# Reshaping a minibinder for a Listeria heme-degrading monooxygenase

The target is the ABM domain of the heme-degrading monooxygenase from Listeria monocytogenes serovar 1/2a.

Target sequence: VVVFEYIHLRDEEIPIFLQMYQRASLHFSETPGLQSTKLTKAMNMNKFLIISFWDSEVFFHDWKKSPLSKEITNIMRKNNTQSGFSHE

Starting minibinder: MAVYKFTAQALKNGKPPKYELIDFREIPEDASEAELRRNAASIALDYLRDVLRQGGITKPVRDKLAADMVERGVMSWGGYEVRARIEKLPQ

The predicted pose of the binder on its target:
Amino acid sequence: VVVFEYIHLRDEEIPIFLQMYQRASLHFSETPGLQSTKLTKAMNMNKFLIISFWDSEVFFHDWKKSPLSKEITNIMRKNNTQSGFSHE
Amino acid sequence: MAVYKFTAQALKNGKPPKYELIDFREIPEDASEAELRRNAASIALDYLRDVLRQGGITKPVRDKLAADMVERGVMSWGGYEVRARIEKLPQ
Repeated sequence: VVVFEYIHLRDEEIPIFLQMYQRASLHFSETPGLQSTKLTKAMNMNKFLIISFWDSEVFFHDWKKSPLSKEITNIMRKNNTQSGFSHE
Repeated sequence: MAVYKFTAQALKNGKPPKYELIDFREIPEDASEAELRRNAASIALDYLRDVLRQGGITKPVRDKLAADMVERGVMSWGGYEVRARIEKLPQ
């Protein structure tokens, strides 16, 4: 299963987001069902895309309940950021 | 252990990059420049494969591209020229 999370941020939010992503990324090797994660940024926009590969949706759903995942999503909620999923 | 931020960018035929890939890795604080560049090579290869969807990167090609990154700080494949910026983070 591949999950795509699209994140639009204001300039002042980018450092906080990257700090929270960095903290979460140090634990990716320990995250159940997580095969790999990629973070990309559009060069001309404050648009980020997190691409994550999971053994199943259940593992991703459990990850979204974790404190580390919630740190990332809290900035998304506060700033009317969109996220979406694509399954493969 | 120190945390490093790696940022890979790819130019195609001299044109500005459209996207960049960002990755964080824990690496020993006394890591050599070569070790940092080997990590950059890994990230650049992921960029070519997973984001730029480039094929034909067999083990010999990967090994050559990685050596290029370690030696010259750049790798070239499929019309892309991939460079990585390496930043040691505080804390």

All structures and effects described here come from computation, not from experiment.

## Around the target's K38 to M43 stretch

The first mutant, Y19M, is a predicted improvement on the starting design. Position 19 sits on the binder's second strand, which pairs with a target strand through backbone hydrogen bonds. Tyrosine rests against the target's A42, whereas methionine lies against its T40, and the binder's L89 eases away from target Q22. A slimmer, more flexible side chain may fit better beside the paired strands. Y19M is carried forward.

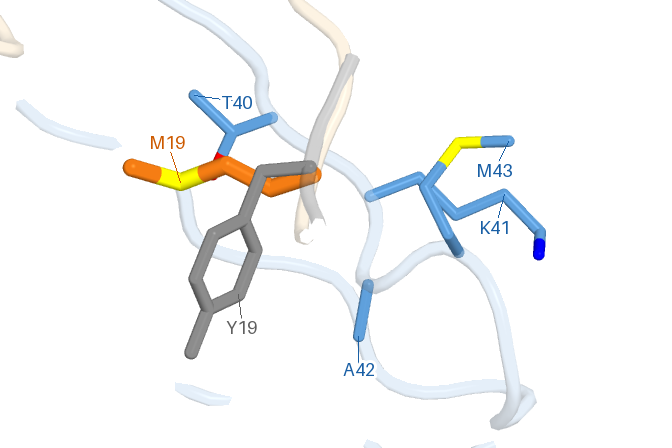
Y19M beside target T40, K41, A42 and M43, with the old side chain in gray, the new one in orange and the target's residues in blue. Throughout, dashed lines are the polar contacts of just the one model drawn; some don't hold up in repeat predictions, and the text doesn't count them.

Next comes P16E/N39E/L89V, which leaves predicted binding about the same. In the binder's loops, E16 only grazes target N44, and V89 brushes target Q22 as lightly as leucine does. Position 39, in the first helix, has no lasting contact in either form. Binder V3 gains a contact with target L26 and binder R53 a salt bridge with target E88, but with no net benefit, and the mutations are dropped.

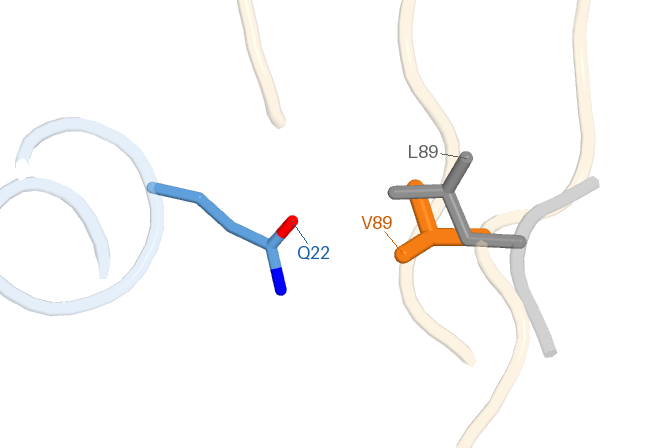
L89V next to the target's Q22.

Given A10P/M19Y/M69L, the mutant is expected to fall far short of the best design so far. The restored tyrosine spreads across target T40, K41, A42 and L49, while binder V3, E26 and D46 lose their packing against target Q22, L26 and K38, respectively. Positions 10 and 69 make no stable contact with the target, but proline lacks a backbone NH and could distort the first strand. Either that or the tyrosine's bulk might contribute. M19 stays.

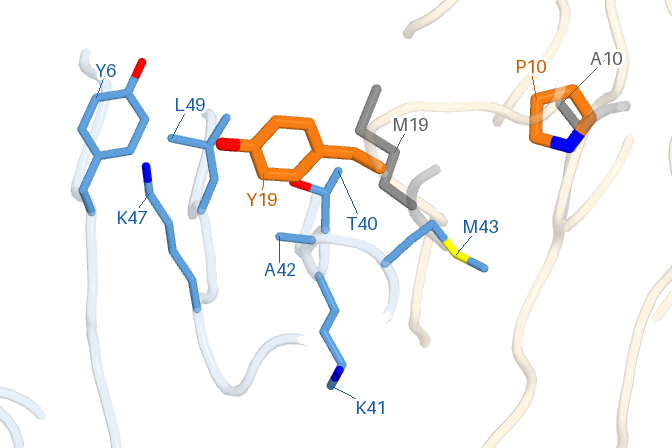
M19Y and A10P, with target Y6, T40 to M43, K47 and L49.

With K15Q/D50L, the binder is predicted to bind slightly better. Loop position 15 has no regular contact before or after. In the first helix, D50 touches target K38 and F53 and forms a salt bridge with that lysine. Leucine gives up the charge pair but still leans on K38, plausibly using the lysine's hydrocarbon stem while binder D46 answers its charge. Both mutations are kept, though their effects cannot be separated.

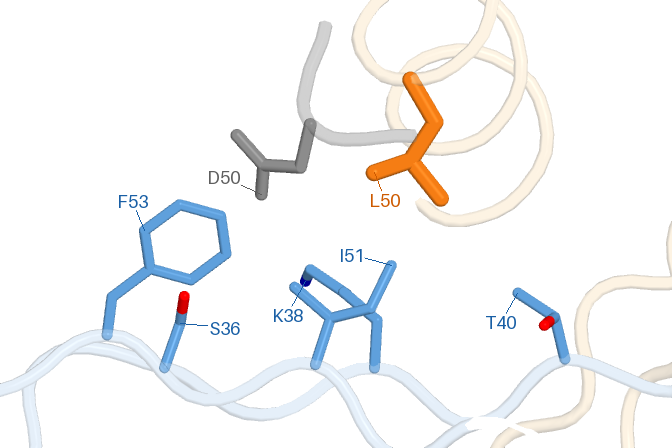
D50L among target S36, K38, T40, I51 and F53.

## The target's helix and the neighboring strand

The modelled affinity of V3H/F24L/L50Y trails far behind that of the best design so far. Binder V3 and F24 normally meet the target's helix, both at Q22 and the phenylalanine also at Y21. Histidine loses that hold, leucine merely skims target S25, and Y50 lies against target F53 instead of K38. The whole binder shifts, and its I22 and E26 lose their packing on target L39 and L26. Losing the nonpolar grip on the helix is a likely cause, though the larger residue at 50 may also matter. None of these mutations is kept.

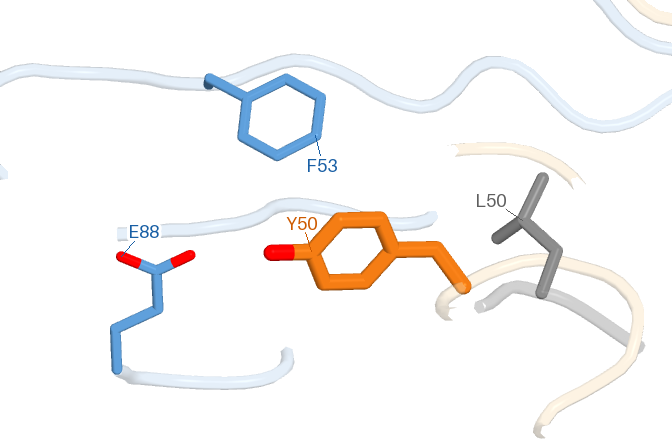
L50Y near target F53 and E88, with the old binder overlaid on the new pose.

When introduced into this binder, K18E/G55A has essentially no effect on predicted binding. Loop residue 18 hydrogen-bonds to target M43 through its backbone, and the bond survives the charge reversal. Loop residue 55 stays out of steady contact. Binder M19 and L21 add packing along the target strand while D46 loses its salt bridge to target K38, changes that may offset each other. The best design so far stands.

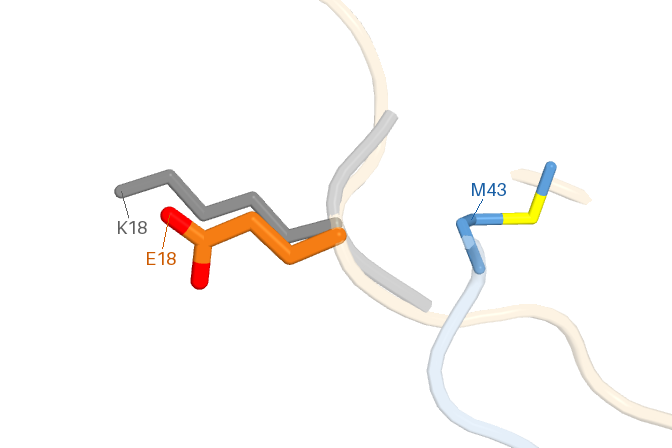
K18E beside the target's M43.

L11S/M19A/I43V comes out as a slight computed improvement. Binder positions 11 and 43, in the first strand and first helix, do not engage the target in either form. Alanine at 19 gives up methionine's contact with target T40 and only brushes K41, A42 and M43. Taken with Y19M, this suggests that leaving room here matters more than side-chain contact, although the other two mutations could be responsible. All three are carried forward.

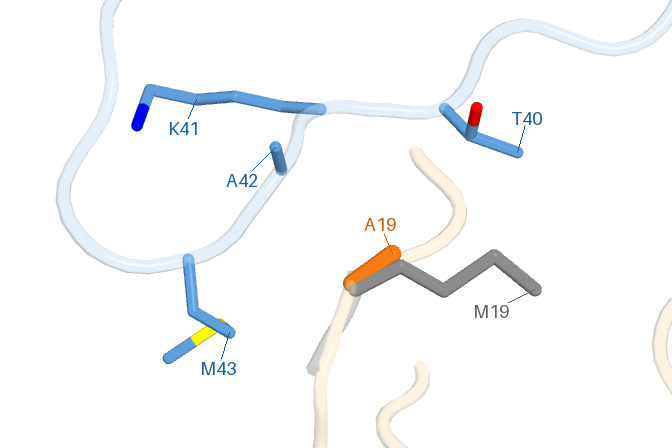
M19A facing target T40, K41, A42 and M43.

The next mutant is I22V/D46E/V51I, and predicted binding is diminished. On the second strand, V22 retains isoleucine's backbone bond and packing with target L39. The visible losses are in the first helix: E46 keeps the salt bridge to target K38 but no longer packs against it, and isoleucine at binder position 51 loses valine's contacts with target K38 and I51. Even conservative swaps may upset a close fit, and these are discarded.

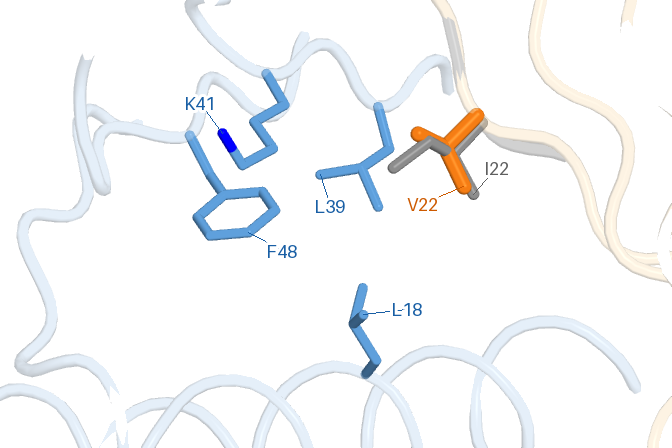
I22V with target L18, L39, K41 and F48.

## The flanks at target Q22 and M43

With L89H alone, the binder is expected to fall short of the best design so far. Both leucine and histidine make only glancing contact with target Q22 from this loop, while elsewhere binder D46 stops packing against target K38. The local contacts do not explain the decline. Since valine is tolerated in an earlier combination, the position may prefer an aliphatic side chain. L89 remains.

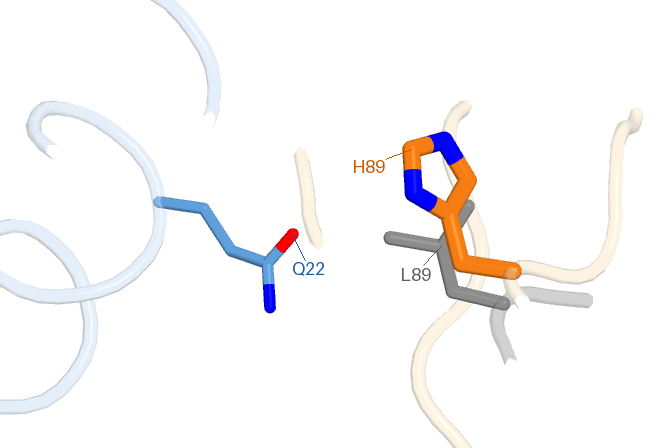
L89H next to the target's Q22.

If K18M/F24Q is made, the binder is predicted to bind far worse. It can no longer be placed reliably on the target, so its new contacts cannot be read. Glutamine replaces the aromatic ring that rests on target Y21 and Q22, making F24Q a natural suspect, but this pair alone cannot divide the blame. Neither mutation is adopted.

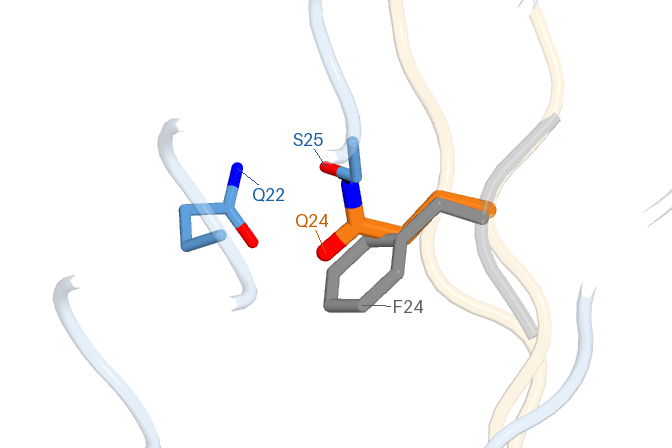
F24Q near target Q22 and S25, with the old binder overlaid on the new pose.

The predicted affinity with K18M by itself trails that of the best design so far, though less severely. The backbone bond to target M43 persists. Binder V3 and I22 lose their packing on target Q22 and L39, while binder V51 and R53 gain packing on target T40 and E88. Given the tolerance for glutamate, this loop may prefer a charged side chain to a greasy one. The milder decline also implies that F24Q adds damage of its own in the preceding pair. K18 is retained.

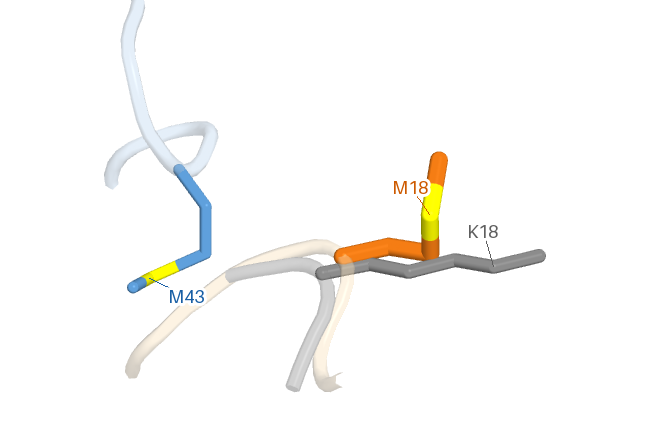
K18M beside the target's M43.

Introducing E20Y/E26W/R53H greatly impairs predicted binding. Each original residue has a job: E20 bonds to the backbone of target K41 and lies against M43, E26 touches target L26, and R53 forms a salt bridge with target E88. The mutant yields no trustworthy binding arrangement. Two bulky aromatics on the second strand may crowd the interface, and mostly neutral histidine is a poor substitute in a salt bridge, but neither idea is tested separately. The set is dropped.

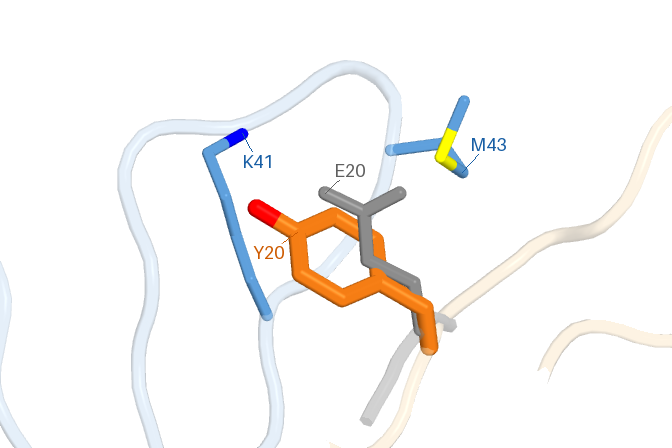
E20Y with target K41 and M43.

For K18F/E20R/L21I, the computed result is a large regression. The backbone bonds to target M43 and K41 survive, and packing even grows, with R20 reaching target K41 and I21 reaching target T40. However, R20 puts a positive charge beside a lysine, and binder R25 now approaches target K38, even as binder D23 gains a salt bridge to it. Charge repulsion, along with another hydrophobic residue at 18, may outweigh the added contacts. These mutations are left behind.

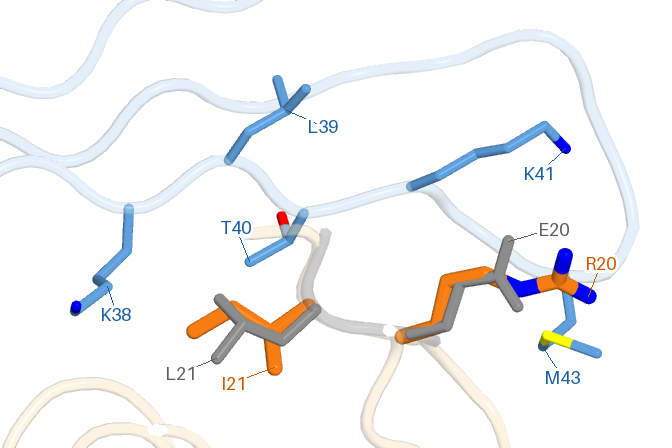
E20R and L21I along target K38, L39, T40, K41 and M43.

Here the mutation is Q9W, and modelled binding is weakened by it. Glutamine reaches from the first strand to target M43, whereas tryptophan finds no lasting contact. Binder P17 picks up M43 and binder V3 picks up target L26, but binder R25 again comes close to the like charge of target K38. The large ring seems unable to do glutamine's job, and Q9 stays.

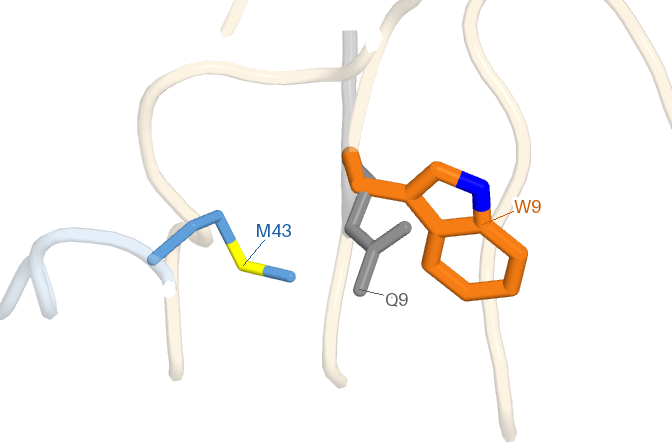
Q9W near the target's M43.

## The interface as a whole

The best design overall carries L11S/K15Q/Y19A/I43V/D50L. It is predicted to bind far better than the starting design, and its interface is modelled with confidence.

Final sequence: MAVYKFTAQASKNGQPPKAELIDFREIPEDASEAELRRNAASVALDYLRLVLRQGGITKPVRDKLAADMVERGVMSWGGYEVRARIEKLPQ

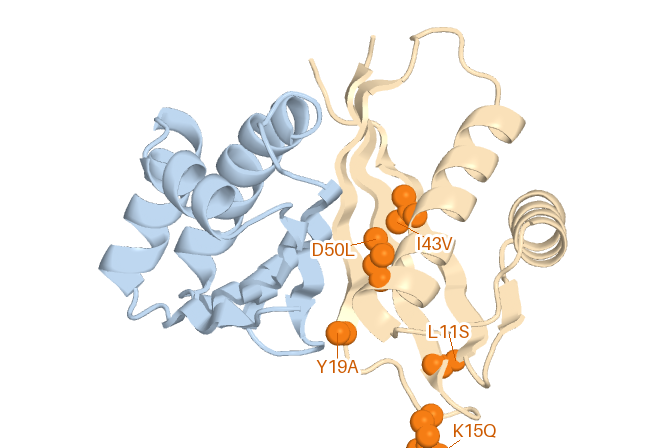
The final complex, with the target in pale blue, the binder in pale orange and side chains that differ from the start as orange spheres.

The predictions favor a binder that pairs with the target's strand, using the backbones of K18, E20 and I22 to bond with target M43, K41 and L39. Along this stretch they appear to prefer a charged residue at 18, a small or slim one at 19 and glutamate at 20, with Q9 also resting on target M43.

Against the target's helix, they favor aromatic F24 on Y21 and Q22, supported by the binder's compact V3 and by its E26, which meets target L26. Around target K38, the preferred arrangement is an acidic D46 with aliphatic L21, L50 and V51. In the final model, binder L50 lies on target F53, and binder R53 pairs with target E88.

The changes to avoid, several seen only in combination, are removing the ring at 24, placing aromatics at 9, 19, 20 or 26, making 18 hydrophobic, putting histidine at 89 or proline in the first strand, and bringing positive charge near the target's K38 and K41.